Mutants of an antibody Fv against a bacterial pathogenicity locus protein

The target was a bacterial protein annotated as "Pathogenicity locus".

Target sequence: MIRQKEVVKDFQRIPGVGKSIAQDLWDMGFRSVSELENGNPDALYQGLCDLKGCQVDRCMLYVFRCAVYFASESSPDPELLKWWNWKD

Starting Fv, with its heavy chain (HC) and light chain (LC) each numbered sequentially: VH: QVQLQQSGPRLVRPSQTLSLTCAISGDSSSNFLIIWSWIRQSPSRGLEWLGRTFLRSKGKDDYAVSVKSRITVNPDTSRNQFTLQLNSVTPEDTALYYCARRAYTVFPPDSGFDYWGQGTLVTVSS VL: QSALTQPASVSGSPGQSITISCTGTSSEIGDYKFISWYQQHPDKAPKVLLYEVSKRPSGVSSRFSGSKSGNTASLTISGLQAEDQADYHCSSRSRNFRWVFGGGTKLTVL

Folding the sequences together gives this model.
Amino acid sequence: MIRQKEVVKDFQRIPGVGKSIAQDLWDMGFRSVSELENGNPDALYQGLCDLKGCQVDRCMLYVFRCAVYFASESSPDPELLKWWNWKD
Amino acid sequence: QVQLQQSGPRLVRPSQTLSLTCAISGDSSSNFLIIWSWIRQSPSRGLEWLGRTFLRSKGKDDYAVSVKSRITVNPDTSRNQFTLQLNSVTPEDTALYYCARRAYTVFPPDSGFDYWGQGTLVTVSS
Amino acid sequence: QSALTQPASVSGSPGQSITISCTGTSSEIGDYKFISWYQQHPDKAPKVLLYEVSKRPSGVSSRFSGSKSGNTASLTISGLQAEDQADYHCSSRSRNFRWVFGGGTKLTVL
């Protein structure tokens, strides 16, 4: 039994992920932060664009790069928890 | 194993509404983002994507420009199905109509159109 | 007209290799990773053959391979067999986030 409200709140632990982005992760089918482990940030970004039916702000790609790192690293570098540092 | 079963009339008169249903059965629980589409096929145009909807996600429905003014794709979550309505049909809408699934997962992130209905040949004629 | 350009037909002999091209814009092919290919036998629905340019679903022979270069994606069938005789369709996404198909290619095995 998975409660949407609790999962959406837990997603907000991810740096750069507020209520709106946490809801987007739920709408994309994610039910835990650990499901992002070793994910593909480009694929997450494209999935969000297809969910929305338009090009989403490129900052979301940077947020997803950070989110995958956050979910994948047991001892994260504090500088890499700043989503803006994932800008290309 | 997911199966898509189509139903609906095969003969529609010009100016009427073409209405088709795609019923989904089997385990689709693998089940991140799933986007449900209608696609049609004719000798002159080949495969033509018409539109999409979502059953369990809050995504944006969208439609091909060529039919956007006349088409609706409607989810029915309670019956695990979705429908096509194409208004004001002409003989140019004669085609083989398919419903199809596309899924986004973490690995792999995009499945392509991995499951298709059996197809419904719809003829628009007086 | 379809958004993606494929040759109308190709042919080959058993055992040979053939390649089917699919050409579009940079947004449809060059910069887009989620190009897919479908095999369609007569009176059957299309079946996904490749996704993400070159990945094969379970049950699809390694004789089928995919690649892209510039604005052209390619499907290559090696060791051509009689059952490969079918229509082949490529698919991509338009700039406006709507899926599109190529015009299709009829493969004849001689």

The structures and binding effects described here, however plausible, were computed and not measured.

The mutant HC R52P/LC N96T came out far behind the starting design, the initial baseline, in the prediction. HC R52 had hydrogen bonded to the backbone of target D50, whereas LC N96 had only grazed target G53. The mutant could not be placed reliably on the target. Proline cannot donate that bond and may distort CDR-H2, making it the likelier cause, although the mutations were not separated.

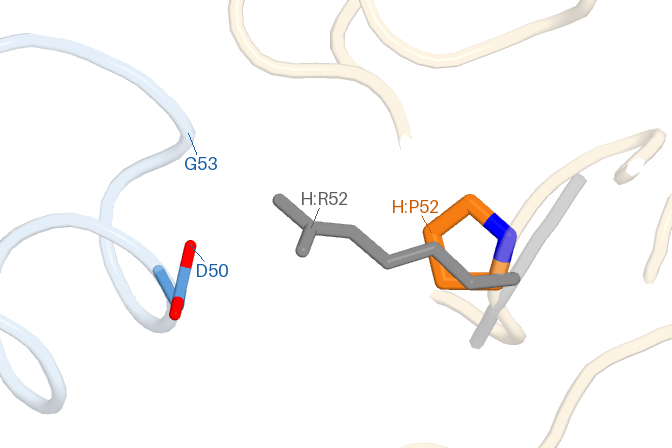
HC R52P overlaid on the baseline pose near target D50 and G53, with the old side chain in gray, the new one in orange and target residues in blue. Throughout, dashed lines are the polar contacts of just the one model drawn; the text follows the consensus of the predictions, so the two can differ.

HC F32Y/G59S was predicted to destabilize the complex severely. HC F32 had lightly touched target M28, G29 and F30, and HC G59 had brushed target L51. No dependable binding mode emerged. A hydroxyl may have suited the nonpolar patch poorly, or position 59 may have needed the small size and backbone freedom of glycine.

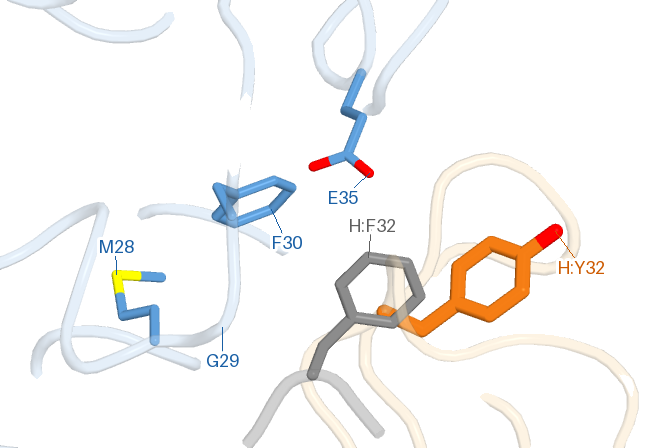
HC F32Y beside target M28, G29, F30 and E35.

With LC F97D, the Fv became a much poorer predicted binder. The CDR-L3 phenylalanine had rested against target C49, G53, C54 and Q55, and the mutant's placement was uncertain. A short, charged aspartate probably could not cover this surface and would have been costly to bury.

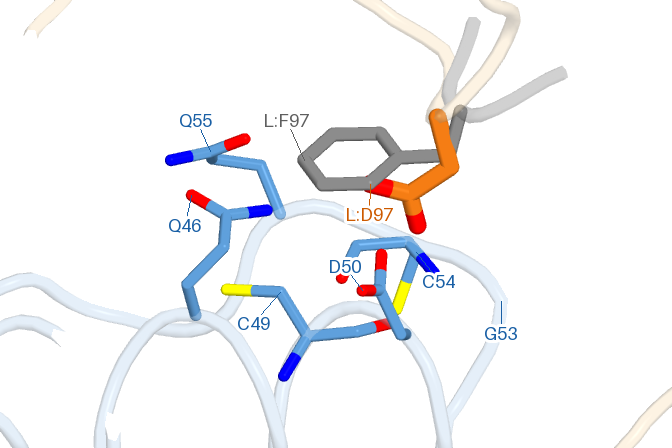
LC F97D with target Q46, C49, D50, G53, C54 and Q55.

HC F54N was expected to hurt binding greatly. The CDR-H2 ring had packed against target L51, and with asparagine no trustworthy complex was obtained. A small polar amide was presumably a poor partner for the leucine side chain.

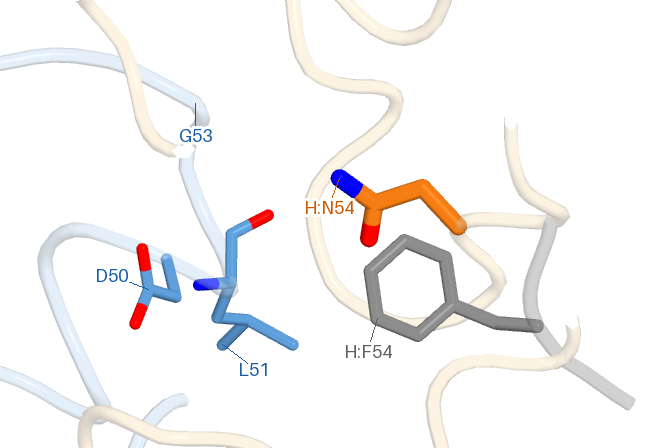
HC F54N overlaid on the baseline pose near target D50, L51 and G53.

HC S57N/F107W came out far ahead in the prediction and became the baseline. HC S57 had hydrogen bonded to the backbone of target D27, whereas asparagine reached the backbones of both D27 and M28. In CDR-H3, HC F107 had packed against target N38, which tryptophan only skimmed, while HC V106 gained contact with target G39. The longer reach of the amide offered a plausible explanation, but neither mutation was made alone.

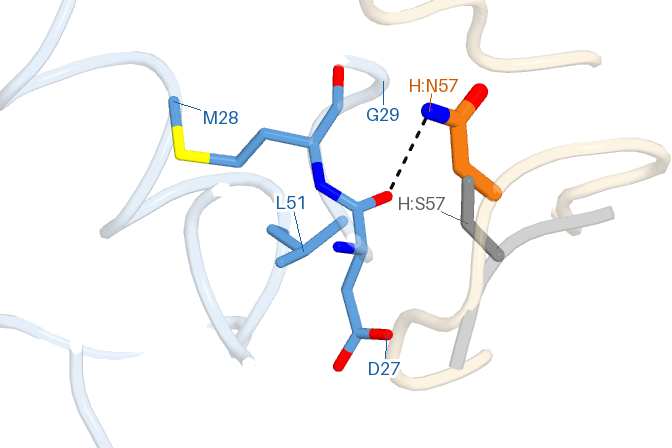
HC S57N beside target D27, M28, G29 and L51.

Adding LC S94A was predicted to be helpful, and the mutation was carried forward. Neither residue at this CDR-L3 position held a steady contact with the target. Elsewhere, target D50 gained a salt bridge to HC R102 and packing from HC I35 and LC F97, while losing contact with LC W99. The contact of HC V106 with target G39 and the salt bridge from LC K33 to target D42 also disappeared. Any benefit was probably indirect, through a resettling of the loops around D50.

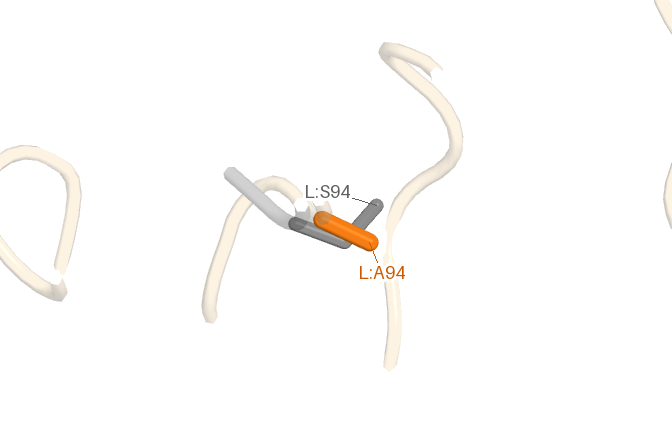
LC S94A, with no target residue close enough to be drawn.

HC W107D was predicted to be harmless but no improvement, and the baseline was kept. The tryptophan by then lay against target N40, whereas aspartate made no lasting contact, and LC F97 lost its packing on target D50. A large aromatic side chain therefore seemed dispensable here, which pointed indirectly to HC N57 as the source of the earlier gain.

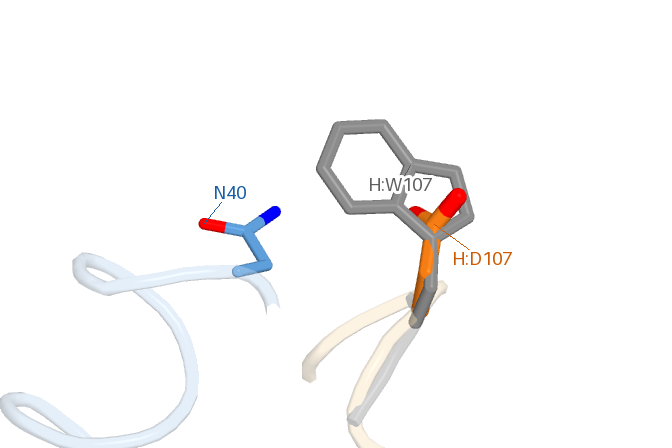
HC W107D next to target N40.

The prediction put HC I35L/N57D far behind the baseline. HC I35 had packed against target D50, and HC N57 had bonded to the backbone of target D27 and M28. The mutant had no reliable pose. Aspartate lacks the amide's hydrogen bond donor and would bring negative charge toward D27, while the different branching of leucine may have disturbed the fit at D50. Either could have been responsible.

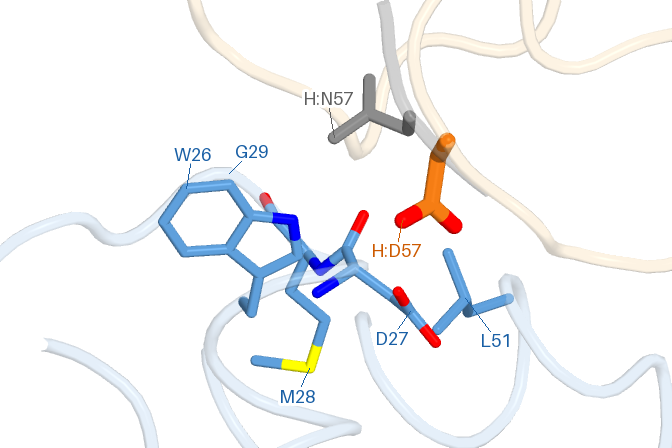
HC N57D overlaid on the baseline pose near target W26, D27, M28, G29 and L51.

HC G59Y/V106L was predicted to be very harmful. HC G59 had sat just within reach of target L51, and HC V106 had packed on target F30 while sharing a main-chain hydrogen bond with target N40. The new contacts could not be assigned with confidence. Both mutations added bulk, so crowding was a reasonable inference, especially where tyrosine replaced glycine.

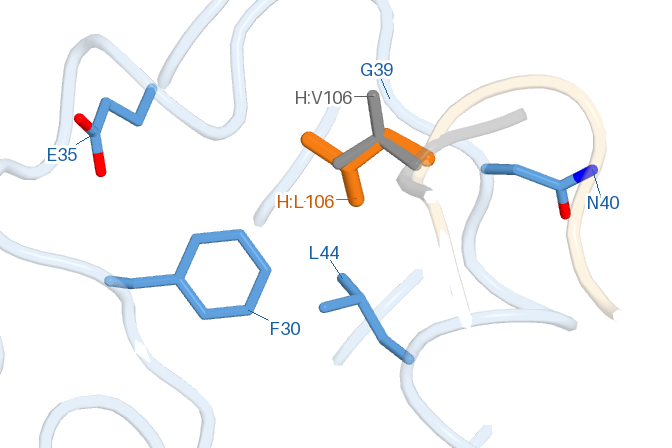
HC V106L among target F30, E35, G39, N40 and L44.

HC N31P left predicted binding essentially unchanged and was not retained. Neither asparagine nor proline engaged the target steadily, although the salt bridge between LC K33 and target D42 reappeared. This CDR-H1 position apparently tolerated a more rigid backbone.

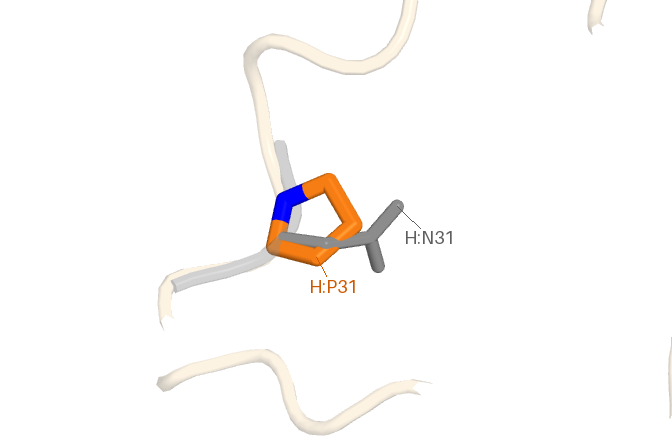
HC N31P, with no target residue near enough to show.

HC R52K/G59M gave a far poorer predicted binder. In the baseline, HC R52 held target D50 through both a salt bridge and a hydrogen bond to its backbone, and HC G59 lay at the edge of target L51. No convincing pose was found. Lysine preserved the charge but may have lacked the reach and bonding geometry of arginine; equally, methionine may not have fitted at position 59.

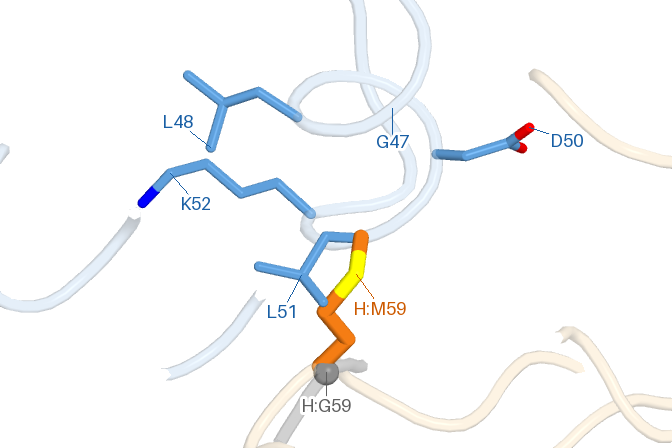
HC G59M overlaid on the baseline pose near target G47, L48, D50, L51 and K52.

For HC R52L/Y104L, strong destabilization of the complex was predicted. Both original residues had hydrogen bonded to target D50, with HC R52 also pairing with its charge and HC Y104 lying along target Q46, G47 and D50. The mutant's orientation remained unresolved. Leucine side chains can supply none of these polar interactions, which probably left the carboxylate poorly satisfied, although each mutation's share was unknown.

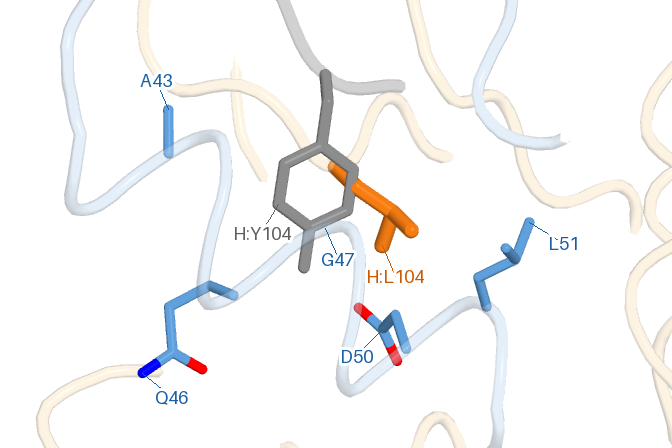
HC Y104L overlaid on the baseline pose near target A43, Q46, G47, D50 and L51.

HC V106E was expected neither to help nor to hurt, and valine stayed. Glutamate gave up the packing on target F30 but still hydrogen bonded to target N40 through its backbone. The main chain thus seemed to matter more than the side chain here, casting suspicion on HC G59Y in the earlier pair.

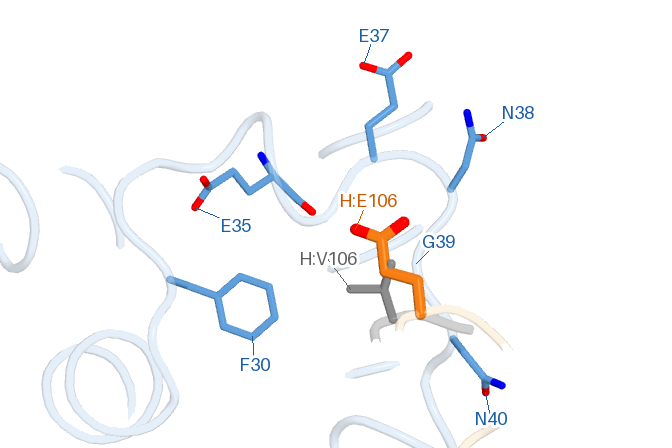
HC V106E with target F30, E35, E37, N38, G39 and N40.

HC P108T yielded a better predicted binder, which became the baseline. Proline had made no steady target contact, and threonine only brushed target A43. The backbone of HC W107 gained a hydrogen bond to target N40, perhaps because removing proline let CDR-H3 adjust. However, HC D110 approached the like charge of target D50, and LC R93 lost its salt bridge to that residue, so the contacts explained the gain only in part.

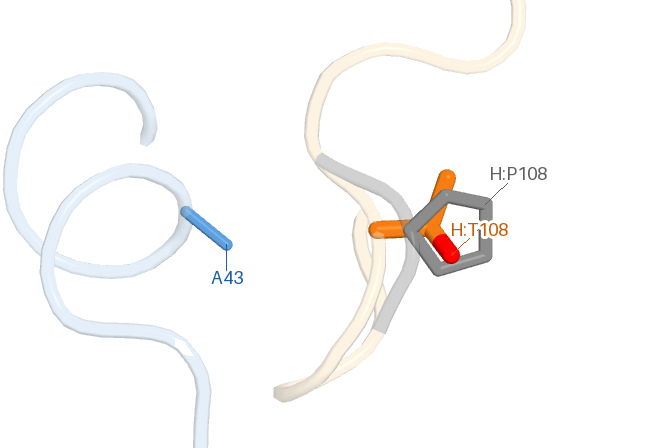
HC P108T next to target A43.

HC N57Y/P109Y fell far behind in the prediction. HC Y57 packed on target M28 and G29 in place of the hydrogen bonds to the D27 and M28 backbone, while HC Y109 contacted target A43 as proline had. Target D50 lost its salt bridges to HC R52 and R102, though it regained the one to LC R93, and HC K58 lost its main-chain bond to target D27. One or both rings probably displaced polar contacts that packing could not replace.

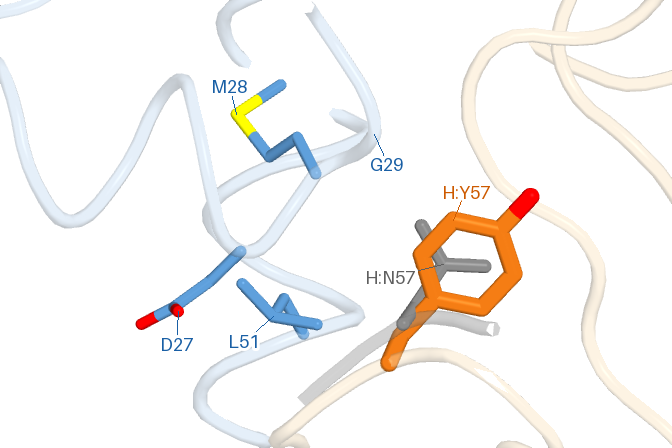
HC N57Y beside target D27, M28, G29 and L51.

HC N57K/K58Y was predicted to be harmful and was set aside. Lysine at HC 57 lost the bonds to target D27 and M28 and found no steady partner. HC Y58 still packed on target D27 and hydrogen bonded to target Q4, but lacked the former main-chain bond to D27. HC R52 also let go of target D50. A new bond from HC R56 to the target D27 backbone, and new packing of HC F54 on target D50 and HC Y104 on target A43, apparently did not compensate.

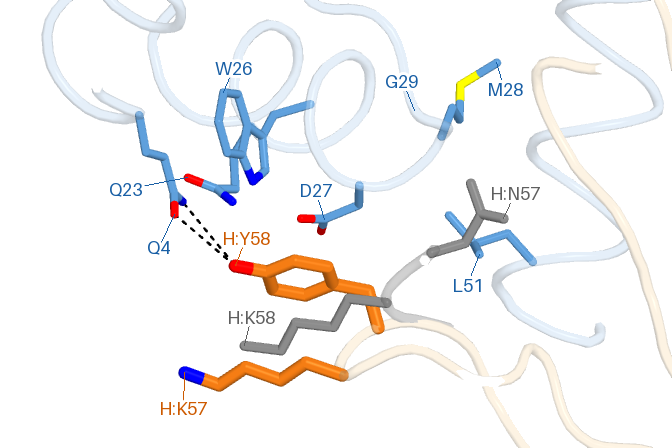
HC N57K/K58Y with target Q4, Q23, W26, D27, M28, G29 and L51.

The best design overall combined HC S57N/F107W/P108T with LC S94A. It came out far ahead of the start in the prediction, with a confidently modelled interface.

Final sequence: VH: QVQLQQSGPRLVRPSQTLSLTCAISGDSSSNFLIIWSWIRQSPSRGLEWLGRTFLRNKGKDDYAVSVKSRITVNPDTSRNQFTLQLNSVTPEDTALYYCARRAYTVWTPDSGFDYWGQGTLVTVSS VL: QSALTQPASVSGSPGQSITISCTGTSSEIGDYKFISWYQQHPDKAPKVLLYEVSKRPSGVSSRFSGSKSGNTASLTISGLQAEDQADYHCSSRARNFRWVFGGGTKLTVL

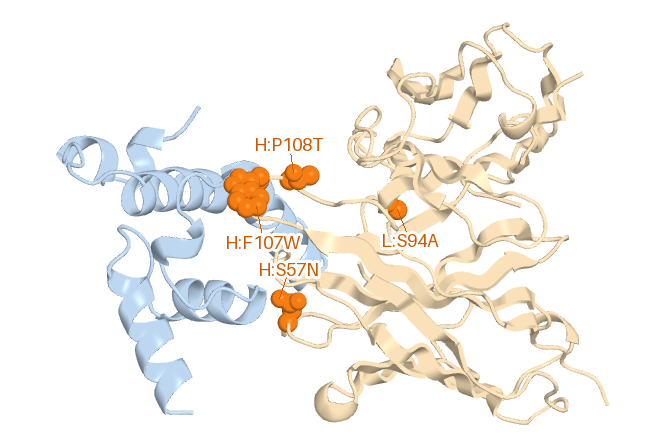
The whole final complex, with the target in pale blue, the binder in pale orange and side chains that differ from the start as orange spheres.

Overall, the predictions favored a binder that surrounded target D50 with positive charge and hydrogen bond donors, from HC R52, R102 and Y104, supported by packing from HC I35. They also favored aromatic side chains at HC 54, against target L51, and at LC 97, against target C49 and G53 to Q55; single mutations to small polar or charged residues there were very costly. At the backbone of target D27 and M28, the preferred partner appeared to be a compact neutral amide at HC 57, alongside the main chain of HC K58. Alanine at LC 94 and threonine at HC 108 were favored despite little or no direct contact, while HC 31, 106 and 107 each tolerated a very different residue. The predictions argued against replacing HC R52 or Y104, enlarging HC G59, or placing charge or bulk at HC 57, although these cautions rested on paired mutations.